How does a small, soluble protein hold on to a surface that is oily in one place and charged right beside it? That is the problem posed by this site on Coq4, a coenzyme Q (ubiquinone) biosynthesis protein from Pseudomonadota. Its helices display a patch of aromatic rings bordered by lysine, arginine and other polar side chains, and we approach it with a minibinder of 86 residues. Every structure and binding effect here is computed, and none is measured.

The target sequence is: MEFLKQTCRATLREGLSELYCHAPEVAEVSDRKGKSFRDHDLTHVIFGCDTSLEGEILLKPWILFGTTITVDEIKAYQADPEVKRLNEEGLEMMGGRLKTYILAFIYYFPMFFWIWLRCVRNMTEKWPHSEVTEAMLDTPLEELRRRYGITLYRHR

The starting binder is: SVLKLYFVFKLARPQAANAPGKEAAEIVEKIARKHGLSNEEIILALGFVHGLYVLYRPEDSDDPNDDEDIDEFEEAAKEAIKELRQ

Predicted structure:
């Protein structure tokens, strides 16, 4: 996926289209659920995280530390039955709740720290989670990332 | 400074993990002060630990106790940050 590259010249709108081509189930759910799900899907694109289990896990600190979203908005999103269903499937893929907790706490802790550091040191302003404009959708990802000071985390 | 923040987080985590959210915020501040972090670095440490509570929240949780620790830490951290900025 091209939007995973720091210097992607596709627009945010084109990156979202690429995400939906690779994850049609995500596209279907977001079409039914509306703006809040689309706003989440846009963070996948701008922060360069795919829809794999690891991509979803690494996206969380980007959203929390790098966007204008509130903790209450995160809780509301996580309470949605569609999100709960996807999270249950992810827990089974990781080998259950206990193994998922150990992996998140031990394996991903250094990665969460480095993503947080990029948010607090490199970002010039937070991503406007619920306020993405048509002009932003038509802006190249490379330019948006430069404007907001977003340096993608590359664990490979 | 970045390595110092990382090291303080590793030291605070076991002590804070066994405490209620309000007490955990005080533990983070005390450990950070003991290791010579500035007021600005303590503010960053409180913000990051608050974020860890949110990141480690069970995504399928309906248990209000999971949210109580987050809310208590947030309130305590806000009060501490207000004092640190004076």
């Amino acid at each position: 996926m091209e939007f995973l590259k720091q210097t992607c010249r596709a627009t945010l709108r084109e990156g979202l289209s690429e995400l939906y081509c690779h994850a049609p189930e995500v596209a279907e759910v977001s079409d039914r659920k509306g703006k809040s799900f689309r706003d989440h899907d846009l963070t996948h694109v701008i922060f360069g995280c795919d829809t794999s289990l690891e991509g979803e896990i690494l996206l969380k600190p980007w959203i929390l530390f790098g966007t204008t979203i509130t903790v209450d908005e995160i809780k509301a999103y996580q309470a949605d039955p569609e999100v709960k269903r996807l999270n249950e499937e992810g827990l089974e893929m990781m080998g259950g709740r206990l193994k998922t907790y150990i992996l998140a706490f031990i394996y991903y802790f250094p990665m969460f720290f480095w993503i947080w550091l990029r948010c607090v040191r490199n970002m010039t302003e937070k991503w406007p989670h619920s306020e993405v404009t048509e002009a932003m959708l038509d802006t190249p990802l490379e330019e948006l990332r430069r404007r907001y000071g977003i340096t993608l985390y590359r664990h490979r | 400074s970045v390595l110092k923040l990382y090291f303080v987080f590793k030291l605070a985590r076991p002590q804070a993990a066994n405490a209620p959210g309000k007490e955990a915020a005080e533990i983070v501040e005390k450990i950070a002060r003991k290791h010579g972090l500035s007021n600005e670095e303590i503010i960053l440490a409180l913000g990051f630990v608050h974020g860890l509570y949110v990141l480690y929240r069970p995504e399928d949780s309906d248990d209000p106790n999971d949210d109580e620790d987050i809310d208590e830490f947030e309130e305590a951290a806000k009060e501490a940050i207000k004092e640190l900025r004076q």

Each variant is built on the best design so far, the incumbent, and compared with it.

We begin with F48I/D71E. Phe48, on the binder's third helix, sits among the target's Phe65, Phe109, Phe112, Phe113 and Trp116, while Asp71, on its fourth helix, forms a salt bridge with target Lys75. The variant ranks far worse than the start. No reliable bound structure emerges. Removing a ring from that aromatic cluster is a plausible cause, but this pair alone cannot assign the blame.

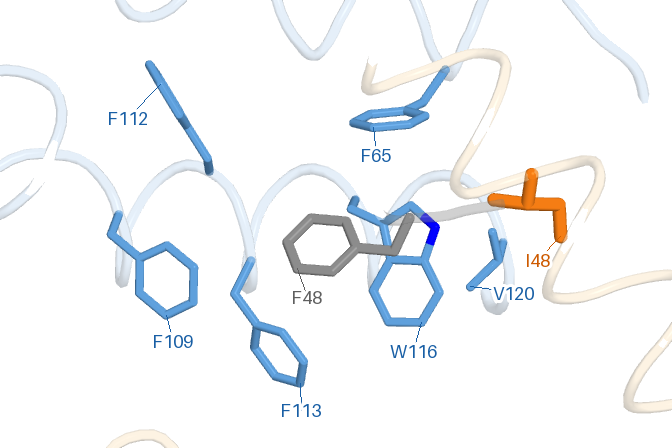
F48I is overlaid on the incumbent's pose, with the old side chain gray, the new one orange, and target residues including Phe65, Phe112 and Trp116 blue. The close-ups each come from a single predicted structure, whose polar contacts are dashed; the description keeps to bonds found in a majority of the models.

Next comes Q15E/D60I. The binder's Gln15, on helix 1, has no lasting contact with the target. Its Asp60, on helix 3, pairs with target Arg97 but also lies near the like charge of target Glu88. Predicted binding is much weaker. The binder cannot be placed with any certainty, so we cannot say whether the added charge, the removed charge or their combination matters.

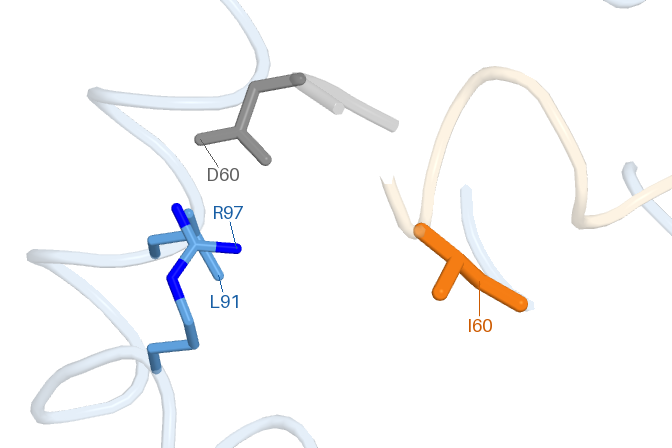
D60I is superimposed on the incumbent's pose beside target Leu91 and Arg97.

In Y6F/G47Q, the binder's Tyr6 starts out on helix 1 against target Phe109 and Phe113, and its Gly47, on helix 3, only grazes target Phe65. Computed binding goes down sharply, leaving no trustworthy arrangement to inspect. Glutamine may need room that glycine never did, though the lost hydroxyl could also contribute.

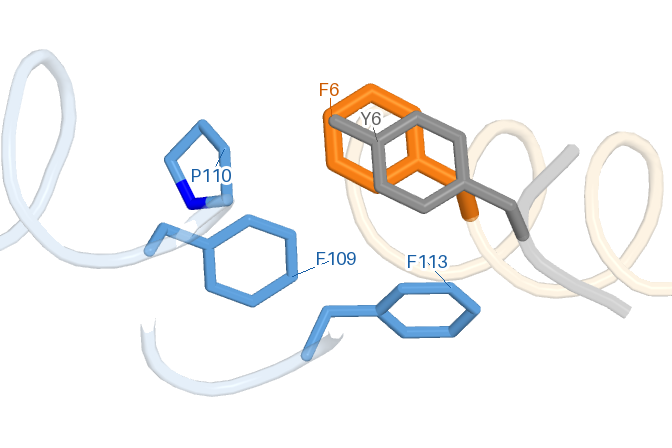
Y6F appears with target Phe109, Pro110 and Phe113.

Now take a single mutation, H50F. This helix 3 histidine makes only glancing contact with the target's Val71. Predicted affinity decreases greatly, and the binder's position becomes uncertain. So faint a contact does not explain the result; perhaps the position needs some polarity.

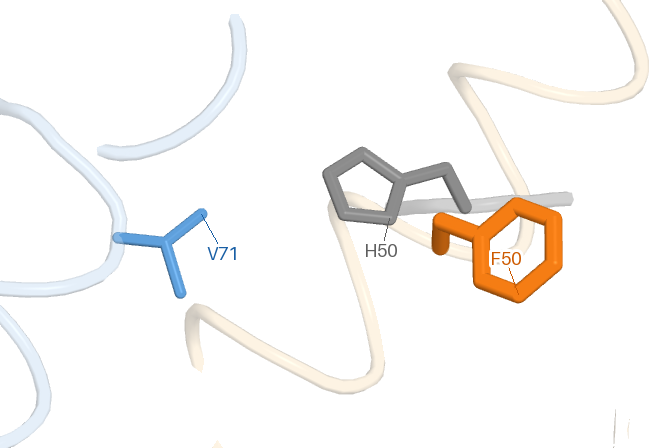
H50F is laid onto the incumbent's pose next to target Val71.

F9V/F48V exchanges two rings for small, branched side chains. The binder's Phe9, on helix 1, rests on target Phe113 and Trp116, both of which its Phe48 also touches. This variant ranks far worse and yields no dependable complex. Valine probably cannot fill the space of a phenyl ring, although the two mutations are not separated here.

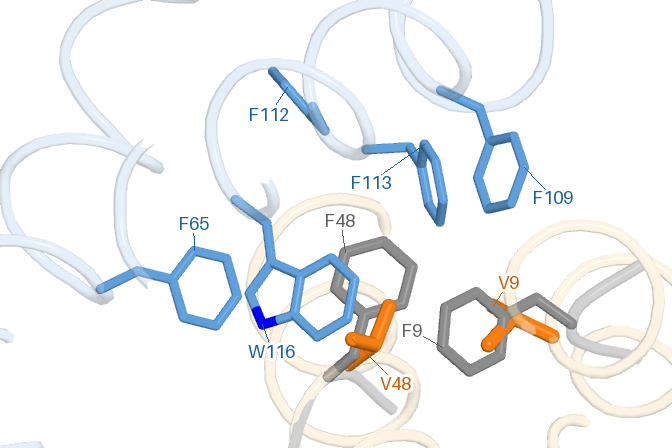
F9V/F48V is overlaid on the incumbent's pose among target Phe65, Phe109, Phe112, Phe113 and Trp116.

What about F48I alone? The binder gives up its ring in the target's aromatic cluster while keeping Asp71. Predicted binding is far weaker, with no well-defined docking. This mutation is therefore sufficient for a large loss, without D71E. Isoleucine is also hydrophobic, so the likely requirement is the reach and flat face of phenylalanine.

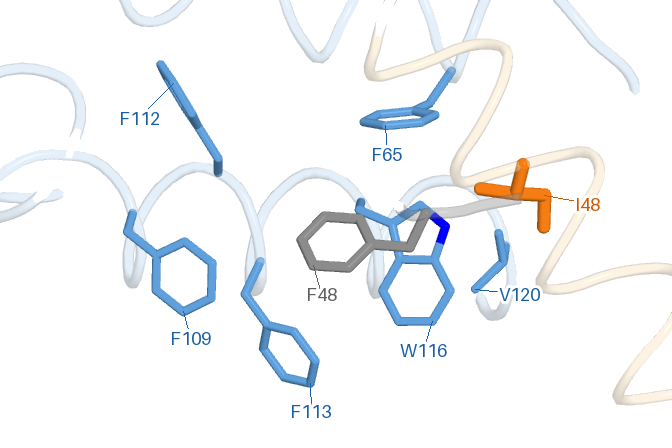
F48I, placed on the incumbent's pose, is surrounded by target Phe65, Phe109, Phe112, Phe113, Trp116 and Val120.

D60Y puts a large, neutral ring in place of the binder aspartate that bridges to target Arg97 and neighbors target Glu88. Computed binding goes down steeply. There is no credible new geometry to read, but tyrosine may surrender the salt bridge without fitting well enough to compensate.

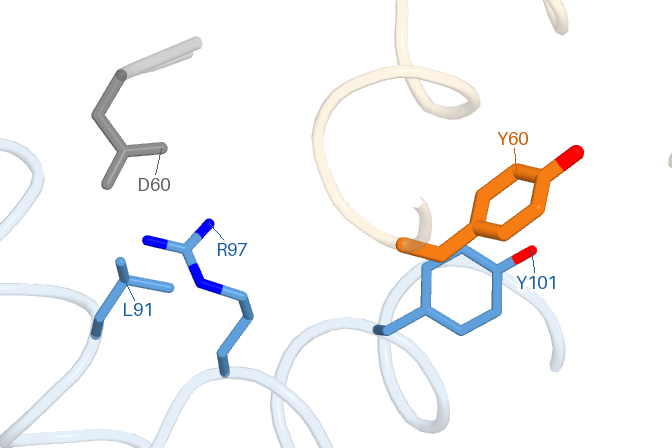
D60Y is superimposed on the incumbent's pose near target Leu91, Arg97 and Tyr101.

With L55W, we enlarge a helix 3 leucine that nestles against the target's Lys60, Pro61, Leu64, Phe65 and Phe112. The result ranks far worse, and how it would sit on the target is unclear. An indole may simply be too bulky for such an enclosed spot.

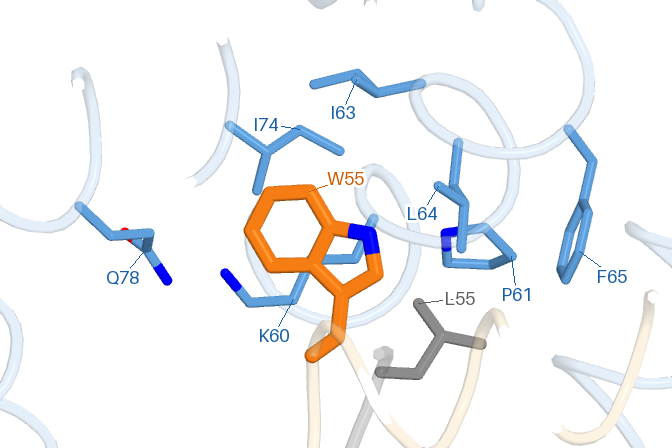
L55W is shown with target residues including Lys60, Pro61, Leu64 and Phe65.

Still working from the starting design, we come to P58L/D60I. The binder's Pro58, late in helix 3, just brushes target Arg97, the salt-bridge partner of binder Asp60. Predicted affinity increases greatly, and this variant becomes the incumbent, with both mutations carried forward.

The new Leu58 lies against target Ile74, Lys75 and Gln78. The new Ile60 makes a backbone hydrogen bond to target Arg97 and packs against it and target Thr100, Tyr101 and Phe105. Elsewhere, the binder's Leu5, Lys10 and Leu52 pick up target Phe113, Phe109 and Phe105, respectively, while its Val54 leaves target Val71 and its Leu55 leaves target Pro61 and Phe65.

The likely benefit is a wider nonpolar interface, since even lysine and arginine offer hydrocarbon stems to lean on. Replacing proline may also let the helix adjust. Remember that D60I fared badly alongside Q15E, and that we have not seen P58L alone, so the credit belongs to the pair.

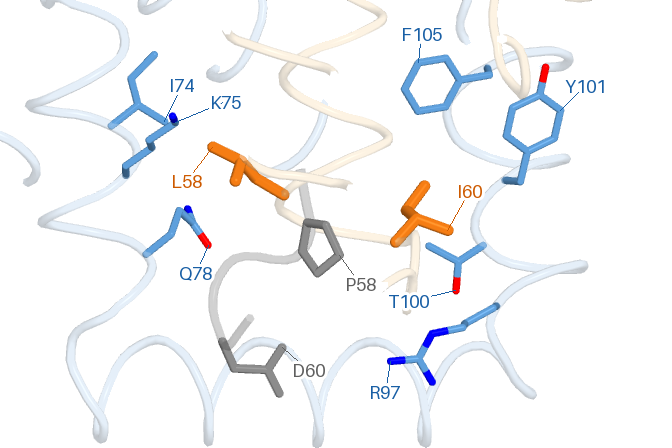
P58L/D60I is shown with the earlier binder overlaid on the variant's pose, amid target Ile74, Lys75, Gln78, Arg97, Tyr101 and Phe105.

L52P changes a leucine within the binder's third helix that now touches target Phe105, Phe109 and Phe112. Against the new incumbent, predicted binding is much weaker, and no convincing complex forms. Proline lacks the backbone NH that a helix uses for hydrogen bonding, so it probably distorts this helix as well as removing the leucine's packing.

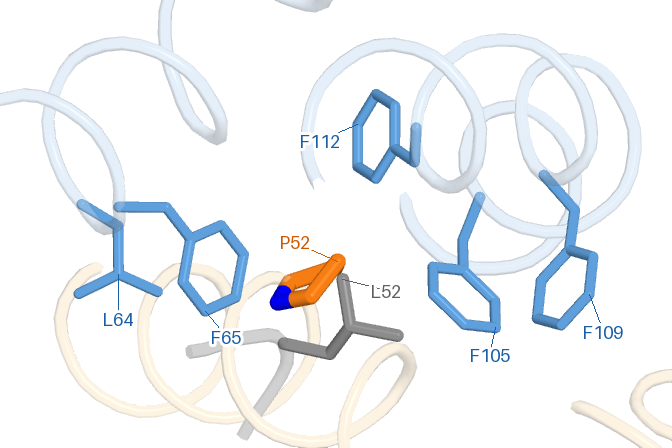
L52P appears with target Leu64, Phe65, Phe105, Phe109 and Phe112.

Consider F9W/E59L. The binder's Phe9 lies on target Phe113 and Trp116, and its Glu59, on helix 3, makes a salt bridge to target Lys60 and a hydrogen bond to target Gln78. Computed binding goes down a long way.

This time we have a structure to examine. Binder Trp9 keeps the same partners, whereas Leu59 still touches target Lys60 but loses both polar interactions. The binder's Leu5, Val54 and Leu58 also shed contacts, and its Asp71 approaches the like charge of target Asp72, although its Phe48 gains target Phe112. Losing the glutamate's interactions is the most visible explanation, but the larger ring may share responsibility.

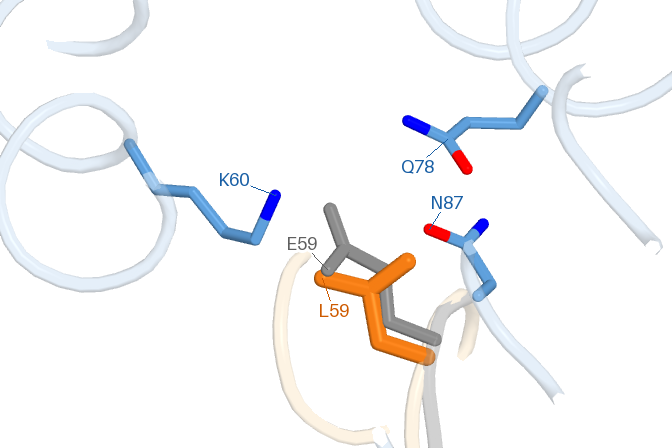
E59L is drawn with target Lys60, Gln78 and Asn87.

L55A/I60P alters the binder's Leu55, now against target Lys60 and Leu64, and its Ile60, which has the backbone hydrogen bond to target Arg97 and the packing around it. The variant ranks far worse, with its placement unresolved. Alanine may leave a gap and proline may upset the local backbone; either could be enough.

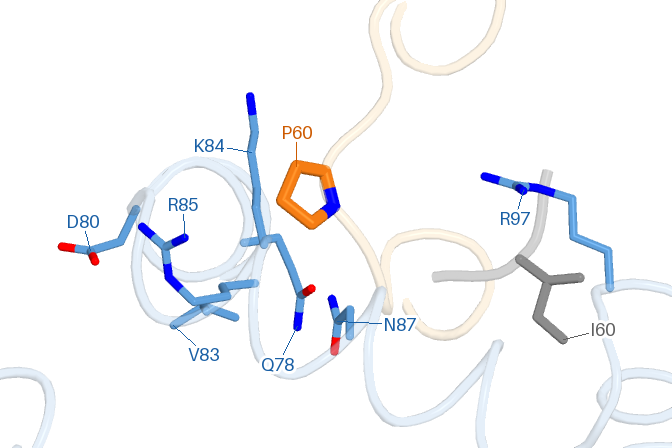
I60P is laid onto the incumbent's pose, with target residues including Gln78, Lys84, Asn87 and Arg97.

In F48Y/L55K, a hydroxyl is added to the binder ring that contacts target Phe65, Phe109, Phe113 and Trp116, and a lysine replaces the leucine beside target Lys60 and Leu64. Predicted affinity decreases sharply. Without a reliable model of the complex, we can only infer that burying a hydroxyl is costly, that neighboring positive charges repel, or both.

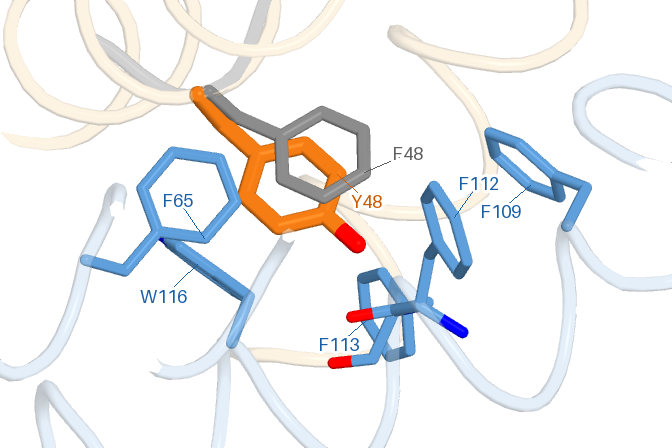
F48Y is overlaid on the incumbent's pose among target Phe65, Phe109, Phe112, Phe113 and Trp116.

Y6L/L55K combines the same replacement of binder Leu55 with a change to Tyr6, whose ring covers target Phe109, Pro110 and Phe113. Again predicted binding is far weaker, and no clear binding mode appears. Suspicion falls on the shared lysine, but it is never tested alone, and leucine may cover less of the target than tyrosine does.

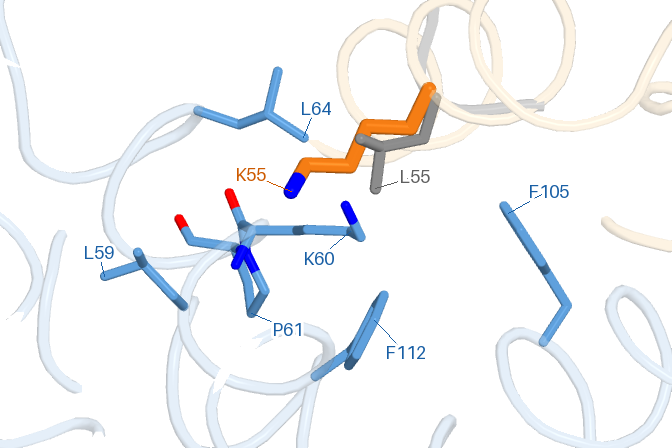
L55K is superimposed on the incumbent's pose near target Lys60, Leu64, Phe105 and Phe112.

H50Y returns us to the binder histidine at the very edge of target Val71. It ranks about the same, so the incumbent stays. The tyrosine settles against that valine and binder Phe48 gains target Phe112, while binder Val54 loses target Ile74, changes that may cancel. The contrast with H50F could reflect tyrosine's polar hydroxyl, but the two mutations are made in different backgrounds.

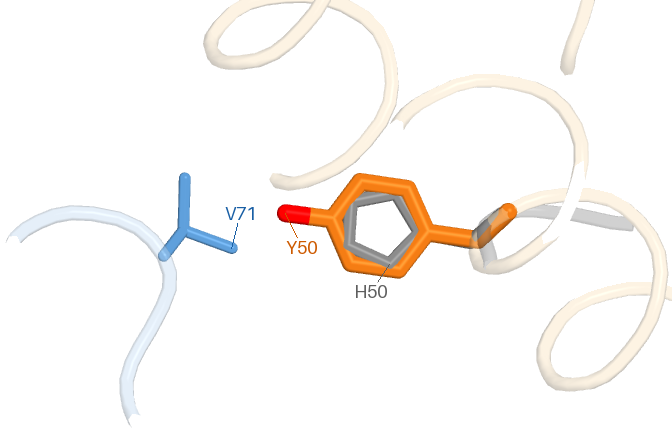
H50Y is shown beside target Val71.

V2I adds a carbon near the beginning of the binder's first helix, where valine touches target Phe113 and Trp114. Computed binding is essentially unchanged, and the mutation is not kept. Isoleucine retains those partners and reaches target Leu117, while binder Leu55 picks up target Phe105. Extra contact at this margin apparently adds little.

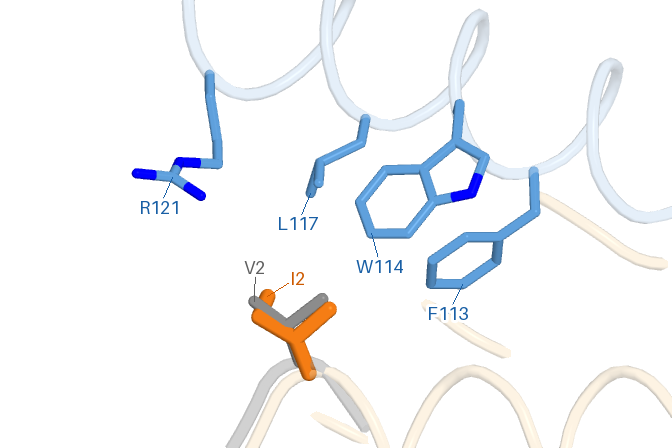
V2I appears with target Phe113, Trp114, Leu117 and Arg121.

F9Y/V54K changes the binder's Phe9, against target Phe113 and Trp116, and its Val54, on helix 3 against target Ile74. There is a large decrease in predicted affinity, and the binder finds no definite seat. Both mutations bring polar groups to nonpolar contacts, probably at a cost in lost hydration, but their shares are unknown.

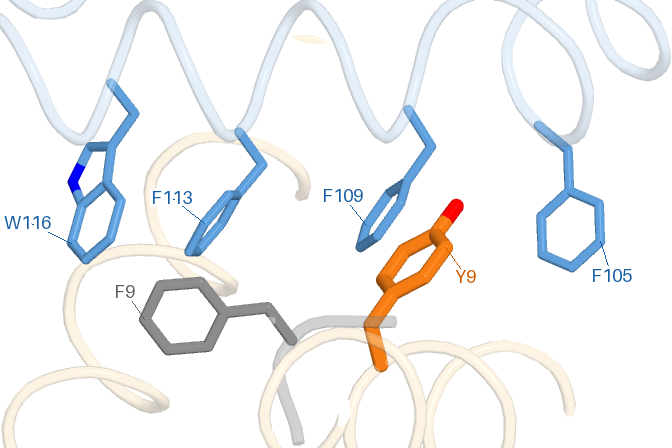
F9Y is drawn with target Phe105, Phe109, Phe113 and Trp116.

R13F replaces a helix 1 arginine that hydrogen-bonds to the backbone of target Phe105 and leans on target Phe109. Predicted binding is stronger, and this variant takes over as the incumbent. The new ring packs against target Tyr101 and Phe105. Binder Leu52 gains target Phe65 and binder Leu55 gains target Phe105, although binder Asp71 comes close to target Asp72. Aromatic packing seems to repay the lost hydrogen bond, perhaps helped by removing a charge from an oily neighborhood.

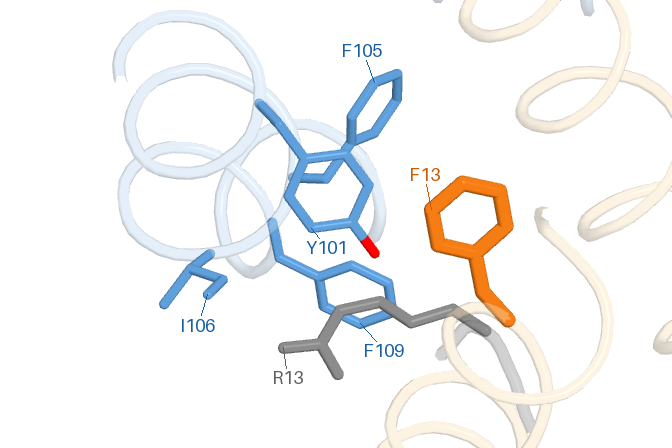
R13F is shown with target Tyr101, Phe105, Ile106 and Phe109.

The best design overall thus carries R13F/P58L/D60I. It ranks far better than the start, and its interface is predicted with confidence.

Its sequence is: SVLKLYFVFKLAFPQAANAPGKEAAEIVEKIARKHGLSNEEIILALGFVHGLYVLYRLEISDDPNDDEDIDEFEEAAKEAIKELRQ

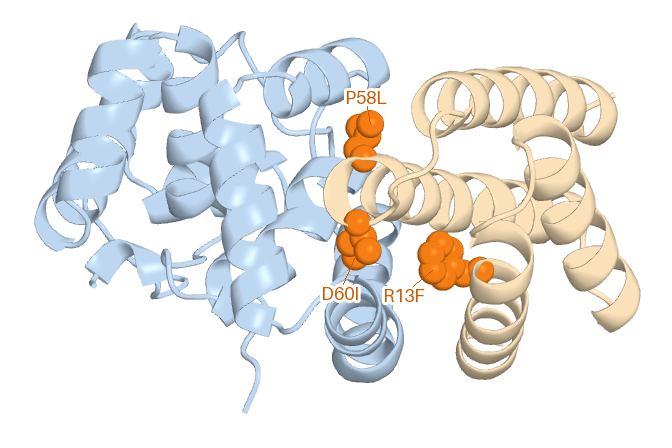
The whole final complex has the target in pale blue and the binder in pale orange, with side chains that differ from the start as orange spheres.

So what does this target want from a binder? The predictions favor a broad, closely fitted hydrophobic face on helices 1 and 3. The clearest case is binder Phe48, within the target's aromatic cluster, where even isoleucine is a poor substitute. Around it, the binder's Tyr6, Phe9 and Phe13 present rings to the target's rings, and its Leu52, Val54 and Leu55 supply aliphatic packing. Binder Leu58 and Ile60, taken together, extend that face toward target Ile74 and Arg97.

At the border, the favored design keeps carboxylates opposite positive charges: binder Glu59 with target Lys60, binder Asp62 with target Arg97, and binder Asp67 and Asp71 with target Lys75, though none of these is tested alone.

The predictions argue against removing the ring at binder position 48, putting proline at 52 or crowding 55 with tryptophan and, in the starting background, against phenylalanine at 50 or tyrosine at 60. With less certainty, because those mutations come in pairs, they also disfavor lysine at 54 or 55 and added hydroxyls at 9 or 48. They favor nonpolar side chains of matching shape at the center, on intact helices, with complementary charges around the rim.